Interviewer: How does a small helical protein cover greasy side chains while also satisfying the charged ones beside them? That is the problem at this site on a type IV restriction endonuclease Mrr domain-containing protein from Lentibacillus sp. JNUCC-1.

The target sequence, possibly a single domain, is: MARRHFRLQRKQKEAELRKQELERLGNLNSLKKMTPIDFEYYISDLFHQMGFDAHVTKATGDGGKDILIYKKDFHAIIECKRYVKQKVTRPHVQKFYSAIIDCKADKGYIITTGEFTAQAISYAIGKSIVLIDGRRLIRIIEDITQGAEQGAHADMILRLT

The starting 63-residue minibinder is: MTEEEGDEWWELVDEAFDEALEAADAAGKLPTMTGLEKLQSMMDASIEAMRRLEANMRARAGQ

Folding the sequences together gives this model.
Amino acid sequence: MARRHFRLQRKQKEAELRKQELERLGNLNSLKKMTPIDFEYYISDLFHQMGFDAHVTKATGDGGKDILIYKKDFHAIIECKRYVKQKVTRPHVQKFYSAIIDCKADKGYIITTGEFTAQAISYAIGKSIVLIDGRRLIRIIEDITQGAEQGAHADMILRLT
Amino acid sequence: MTEEEGDEWWELVDEAFDEALEAADAAGKLPTMTGLEKLQSMMDASIEAMRRLEANMRARAGQ
């Protein structure tokens, strides 16, 4: 009796976790359909919703930073990689780290709809670099949606799809 | 680092981040947590995840 009840509870919990993961992947597919520039503006608006002063930079010649963010004494740069199946590589992260140093930013965020190679991860750890892949990006969006007033992120997503 | 170890690292990042948010919730801090504080928690989770990955790798090598 108790063993069967425990197994049923595990199966019910596992099914709910799979449902949540499917919802996350569905949202990610919408982001992957954006143009790269639309993705940059989406990320900028997301950081605005988190309380940052965020500005998309001009795409000419400045390589390695797409968005500048500020809040109080905090300054950071963001690089956006709207990938479907490509991975962010170590050379991408190395170039981005140089941009952090040149801008004297406190941190840098590399945000992709795709994934990072193990070498990119290994290079970034221990530096002022935050890696956000597609799955973690969806977690951040969902967390903000849970804490936000109704409609803000849903309206933005609808405009872009 | 192998691609499999990279995948394990991401799972450990999720675990460490969940633990950080659960601790903040238990302390009554989650409703006032800023976006910057949440992003800092993700960075802290990625560092902790590497420590856990390295410990797991040592445990496997000792078996």

Designer: Every structure and binding effect we discuss is a model's prediction, not an experimental result. Each edit is made to the binder and judged against the running best, initially this starting design.

Interviewer: Binder Leu36, in the second helix, rests against target Phe52 and Phe74. Can you tell me whether Leu36→Trp damages the interface?

Designer: No, predicted binding holds about level. Tryptophan keeps target Phe52 and trades Phe74 for Lys71, while binder Met43 loses target Ser128. The larger ring seems only to exchange contacts, and leucine stays.

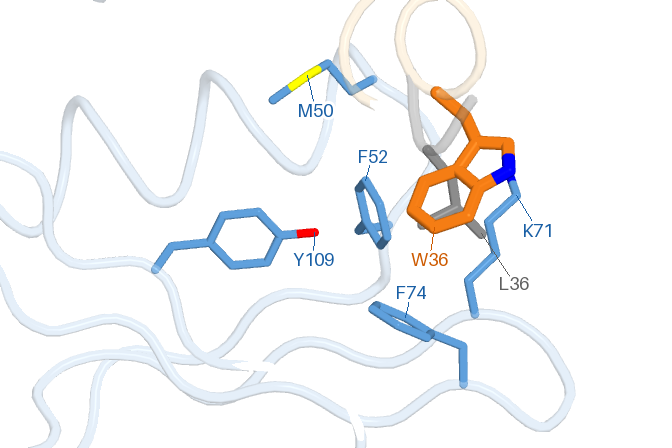
Leu36→Trp, with the old side chain gray, the new one orange and target residues, including Phe52, Lys71 and Phe74, blue. The close-ups each come from a single predicted structure, whose polar contacts are dashed; only those that persist from model to model count as bonds in the text.

Interviewer: Met1, in the binder's opening loop, lies on target Ala118 and Ile121. Can I order Met1→Phe without worrying about losing binding?

Designer: No, binding is predicted to drop. There is no reliable placement to inspect, but a rigid ring may fit this helical surface less well than flexible methionine.

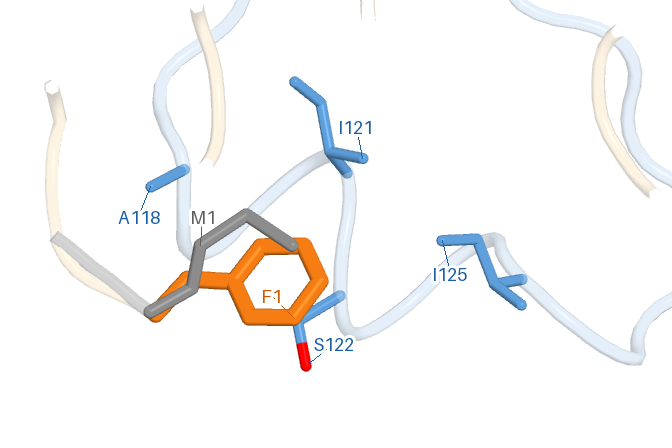
Met1→Phe beside target Ala118, Ile121, Ser122 and Ile125.

Interviewer: Asp14, in the binder's first helix, forms salt bridges with target Arg136 and Arg139. Is binding worse or better with Asp14→Tyr?

Designer: Far worse, in the prediction. Tyrosine's contacts are uncertain, but the edit removes a negative charge that probably holds those arginines.

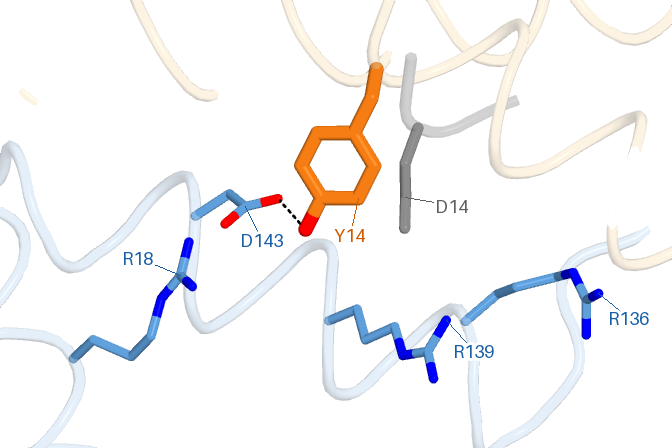
Asp14→Tyr with target Arg136, Arg139 and Asp143.

Interviewer: Return to binder Met1, against target Ala118 and Ile121. Characterise the outcome of Met1→Arg.

Designer: Severely impaired binding is predicted, with no dependable geometry. A charge presumably suits this nonpolar patch even less than phenylalanine's ring does.

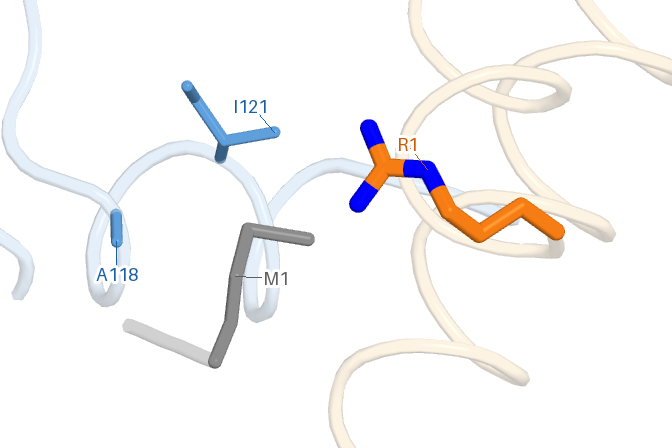
Met1→Arg, overlaid on the earlier pose, near target Ala118 and Ile121.

Interviewer: Binder Trp10, in the first helix, nestles among target Phe116, Ile121, Leu131, Asp133 and Arg136, with a backbone hydrogen bond to that arginine. Does Trp10→Gln damage the interface?

Designer: Yes, predicted binding suffers badly, and the binder's position becomes uncertain. Smaller, polar glutamine probably cannot replace the broad face of the indole ring.

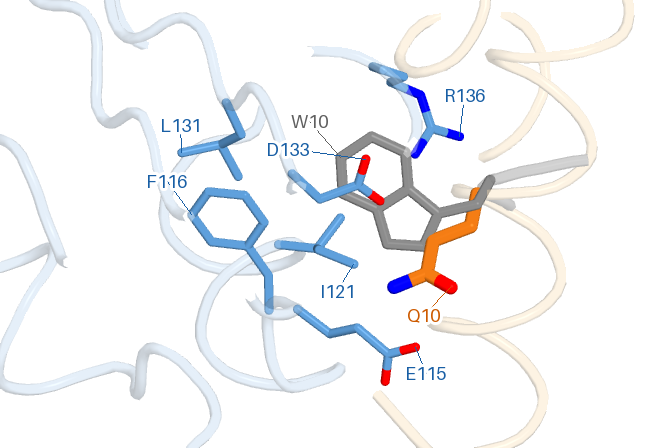
Trp10→Gln among target Phe116, Ile121, Leu131 and Arg136.

Interviewer: Leu39, in the binder's second helix, meets target Phe47, Met50, Phe52 and Tyr109. Is Leu39→Val safe to order?

Designer: No, binding is expected to fall. The new contacts are unclear, but valine may be too short for this largely aromatic cluster, and it favors helices less.

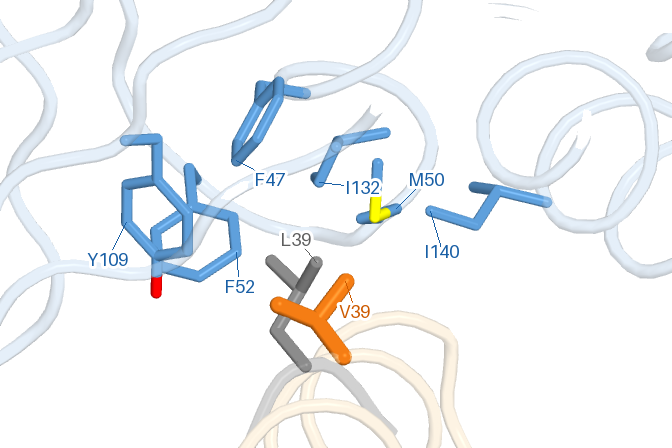
Leu39→Val with target Phe47, Met50, Phe52 and Tyr109.

Interviewer: Next door, binder Lys38 lies against target Asp143 and forms a salt bridge with it. Worse or better with Lys38→Pro?

Designer: Much worse, as modelled, with no trustworthy arrangement. Proline lacks the backbone amide hydrogen that helices use, so it may distort the second helix besides removing the contact.

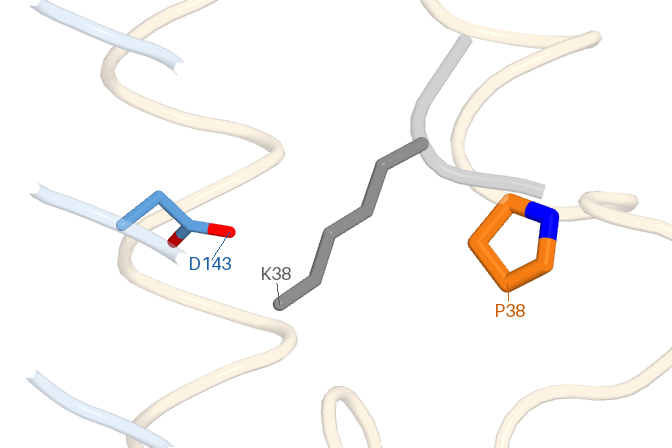
Lys38→Pro, superimposed on the earlier pose, beside target Asp143.

Interviewer: Binder Gln40, on the same helix, hydrogen-bonds to target Lys107. How would you characterise Gln40→Arg?

Designer: Impaired binding, by prediction. Arginine's position is unresolved, but it cannot accept that hydrogen bond and probably repels the lysine.

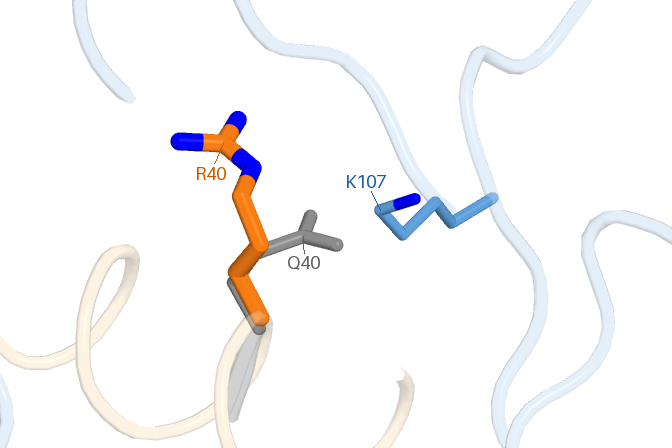
Gln40→Arg, laid onto the earlier pose, near target Lys107.

Interviewer: Take binder Lys38 again, paired with target Asp143. Would Lys38→Glu harm the interface?

Designer: Yes, computed binding suffers greatly. No clear complex emerges, and the likely cause is that an attractive pair becomes two neighboring negative charges.

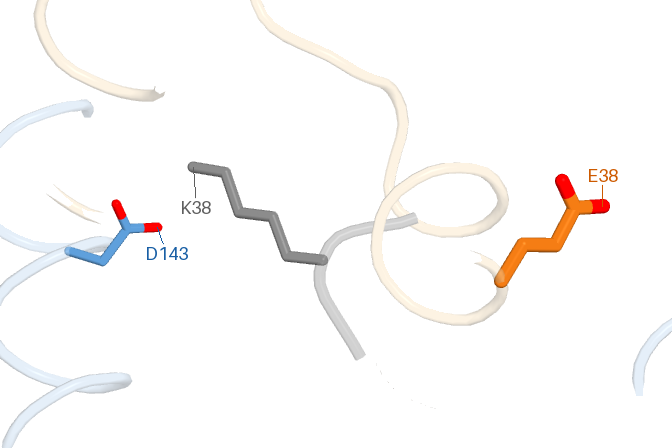
Lys38→Glu, overlaid on the earlier pose, beside target Asp143.

Interviewer: Binder Leu39 sits among target Phe47, Met50, Phe52 and Tyr109. Can I order Leu39→Gln without losing binding?

Designer: No, the predicted drop is large. Without a reliable structure I can only infer that burying a polar amide here costs more than shortening the side chain to valine.

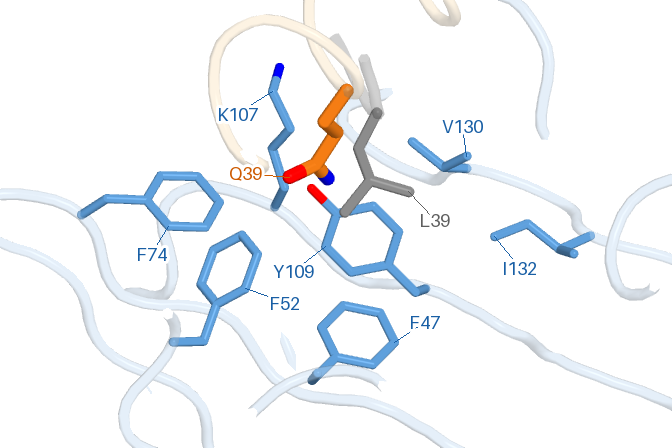
Leu39→Gln, superimposed on the earlier pose, among target Phe47, Phe52 and Tyr109.

Interviewer: Glu3, early in the binder's first helix, makes a salt bridge with target Lys87. Is binding worse or better with Glu3→Lys?

Designer: Worse, the model suggests, and the placement is doubtful. Two lysines may repel each other. The starting design remains the running best.

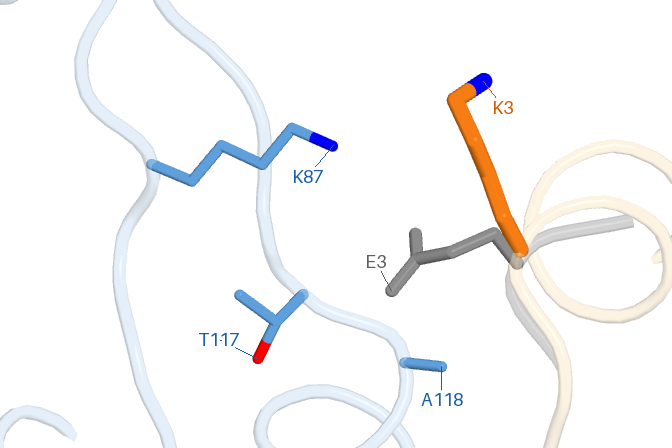
Glu3→Lys with target Lys87, Thr117 and Ala118.

Interviewer: Met42, in the binder's second helix, leans on target Arg136. Characterise Met42→Phe.

Designer: Improved binding is predicted, and this becomes the running best. Phenylalanine keeps target Arg136 and adds Val130, Ile132 and Ile140, probably covering that hydrophobic patch more fully. Elsewhere, binder Met1 gains target Ser122, binder Met43 loses target Ser128, and binder Glu3 loses its salt bridge, which suggests that pairing is dispensable.

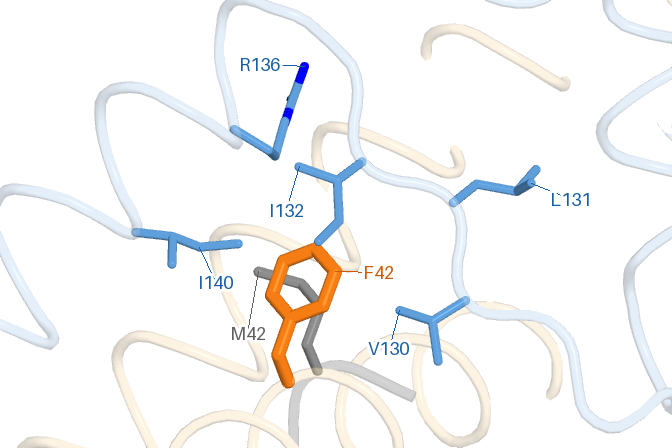
Met42→Phe among target Val130, Ile132, Arg136 and Ile140.

Interviewer: With binder Phe42 now against target Val130, Ile132, Arg136 and Ile140, does Phe42→His damage the interface?

Designer: Yes, predicted binding suffers severely, leaving the contacts undefined. A ring alone seems insufficient, since histidine is more polar than either phenylalanine or methionine. Phenylalanine stays.

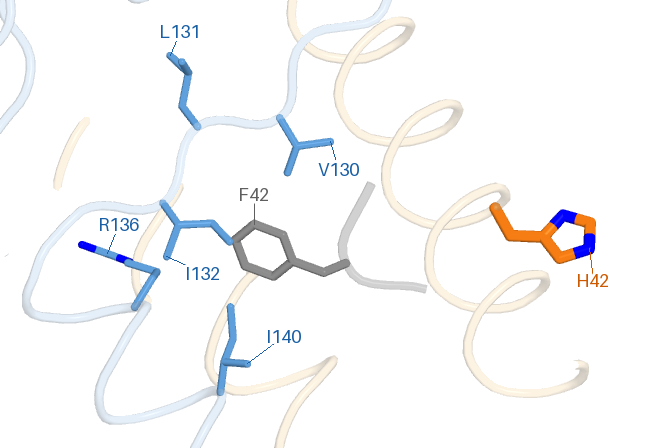
Phe42→His, laid onto the earlier pose, with target Val130, Ile132, Arg136 and Ile140.

Interviewer: Binder Asp14 starts out paired with target Arg136 and Arg139. Could I safely order Asp14→Leu?

Designer: No, modelled binding falls sharply, without a credible docking. Leucine, like tyrosine, is uncharged, so both trials point to a need for the carboxylate.

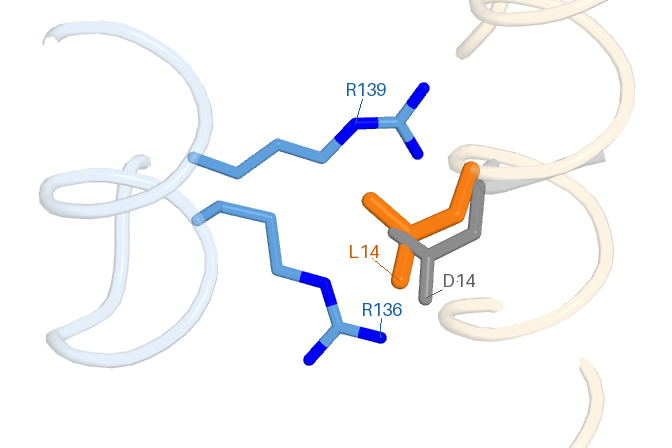
Asp14→Leu, overlaid on the earlier pose, near target Arg136 and Arg139.

Interviewer: Binder Trp10 covers the patch around target Phe116, Ile121 and Leu131. Worse or better with Trp10→Glu?

Designer: Far worse, by prediction. Glutamate cannot be placed reliably, but it presumably forfeits the ring's packing and may also repel target Asp133.

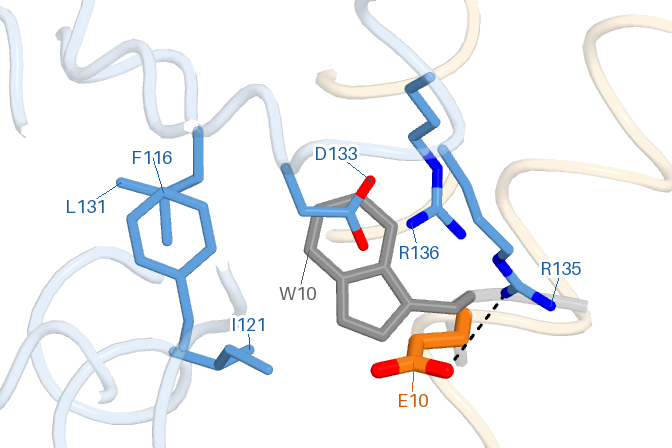
Trp10→Glu among target Phe116, Ile121, Leu131 and Asp133.

Interviewer: In the running best, binder Met43, on the second helix, touches target Val130. What is the outcome of Met43→His?

Designer: Greatly improved binding is predicted, so the edit is carried forward. Histidine keeps target Val130, and both lies against and hydrogen-bonds to target Lys107. Binder Gln40 also regains its hydrogen bond to that lysine. An uncharged histidine can accept a hydrogen bond while offering a flat surface, which probably suits this border between polar and greasy residues.

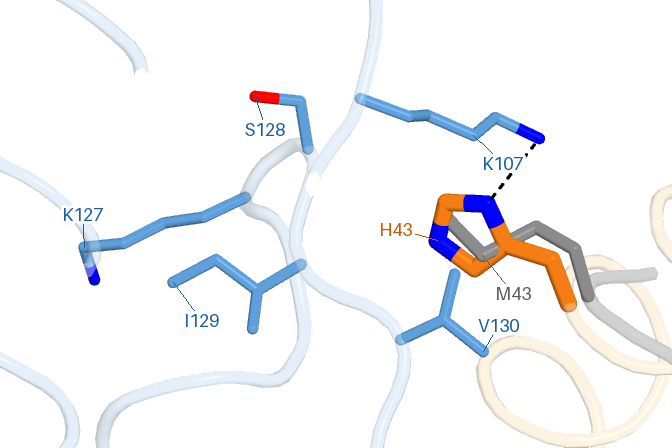
Met43→His with target Lys107, Ser128 and Val130.

Interviewer: In this running best, binder Lys38 rests on target Ile144. Does Lys38→Tyr hurt the interface?

Designer: No, it benefits predicted binding and joins the running best. Tyrosine lies against target Ile140 and Asp143 and hydrogen-bonds to the aspartate. Positive charge therefore seems unnecessary here. Unlike proline or glutamate, tyrosine offers both a broad face and a hydrogen bond donor.

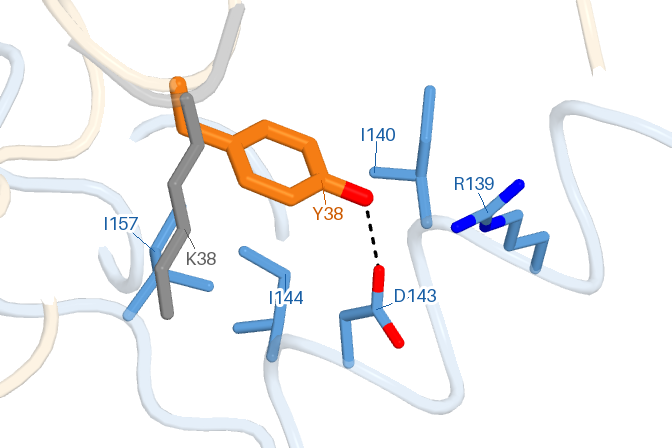
Lys38→Tyr beside target Ile140, Asp143 and Ile144.

Interviewer: Pro31, in the loop between the binder's helices, just grazes target His153 and Met156. Can I order Pro31→Ser without worry?

Designer: Yes, binding is expected to hold steady. Serine only brushes target Met156, so the position probably contributes little either way. Proline is retained.

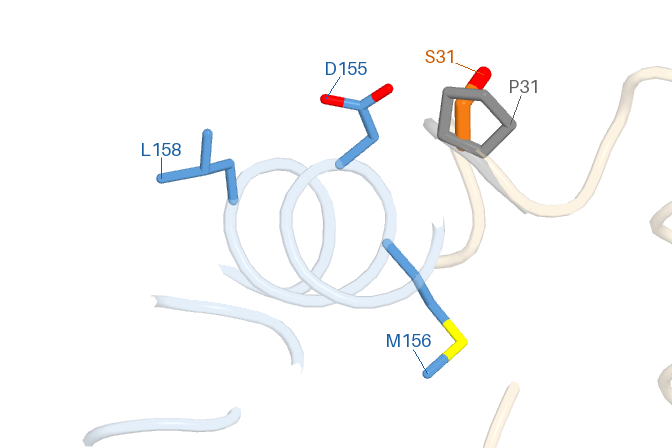
Pro31→Ser near target Asp155, Met156 and Leu158.

Interviewer: Binder Leu30, in the same loop, has glancing contact with target Met156, Ile157 and Leu158. Is binding worse or better with Leu30→Met?

Designer: Neither; it is predicted to be about unchanged. Methionine makes no lasting target contact, and there is apparently little to lose. Leucine stays.

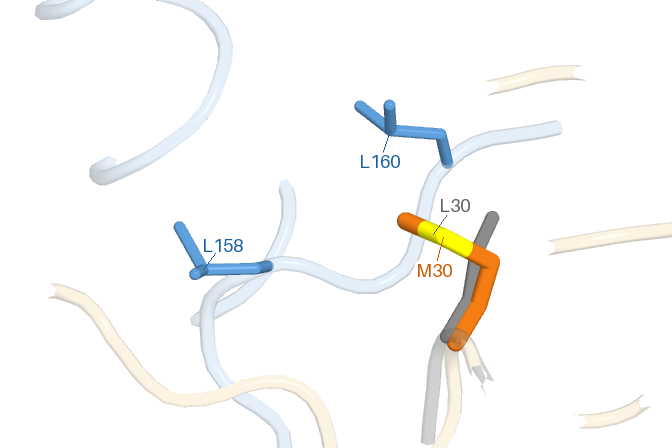
Leu30→Met near target Leu158 and Leu160.

Interviewer: Which design is best overall?

Designer: The one carrying Met42→Phe, Met43→His and Lys38→Tyr, all in the second helix. Its predicted binding is far better than the starting design's, and its interface is modelled with confidence.

Its sequence is: MTEEEGDEWWELVDEAFDEALEAADAAGKLPTMTGLEYLQSFHDASIEAMRRLEANMRARAGQ

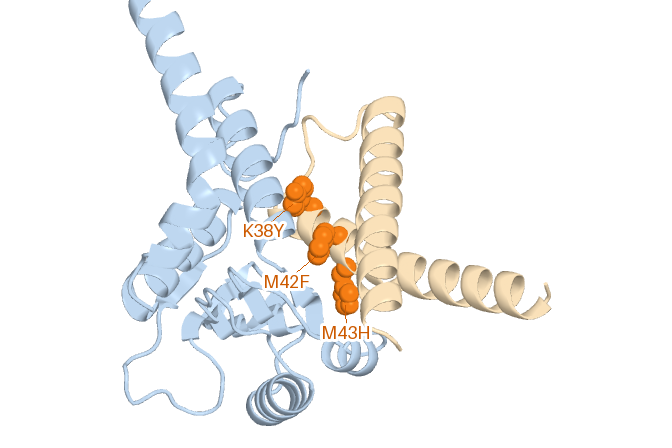
The final complex, with the target pale blue, the binder pale orange and side chains that differ from the start as orange spheres.

Interviewer: What does this target want from a binder?

Designer: The predictions favor well-fitted hydrophobic side chains at four binder positions. These are tryptophan at 10 against target Phe116, Ile121 and Leu131, leucine at 39 in the cluster around target Phe47 and Phe52, phenylalanine at 42 over target Val130 and Arg136, and flexible methionine at 1 on target Ala118 and Ile121.

Around these, they favor partners for the target's charges. Binder Asp14 pairs with target Arg136, and binder Glu3 again meets target Lys87 in the final model. Binder Gln40 and His43 accept hydrogen bonds from target Lys107, while binder Tyr38 donates one to target Asp143. Binder Trp9, Phe17, Asp18 and Met50 also make contacts, but no trial tests them. Binder positions 30, 31 and 36 each tolerate the one replacement tried.

The predictions disfavor polar or charged replacements for the hydrophobic anchors, a shorter side chain at binder position 39, a rigid ring at 1, loss of the acid at 14, proline at 38, and like charges facing each other across the interface.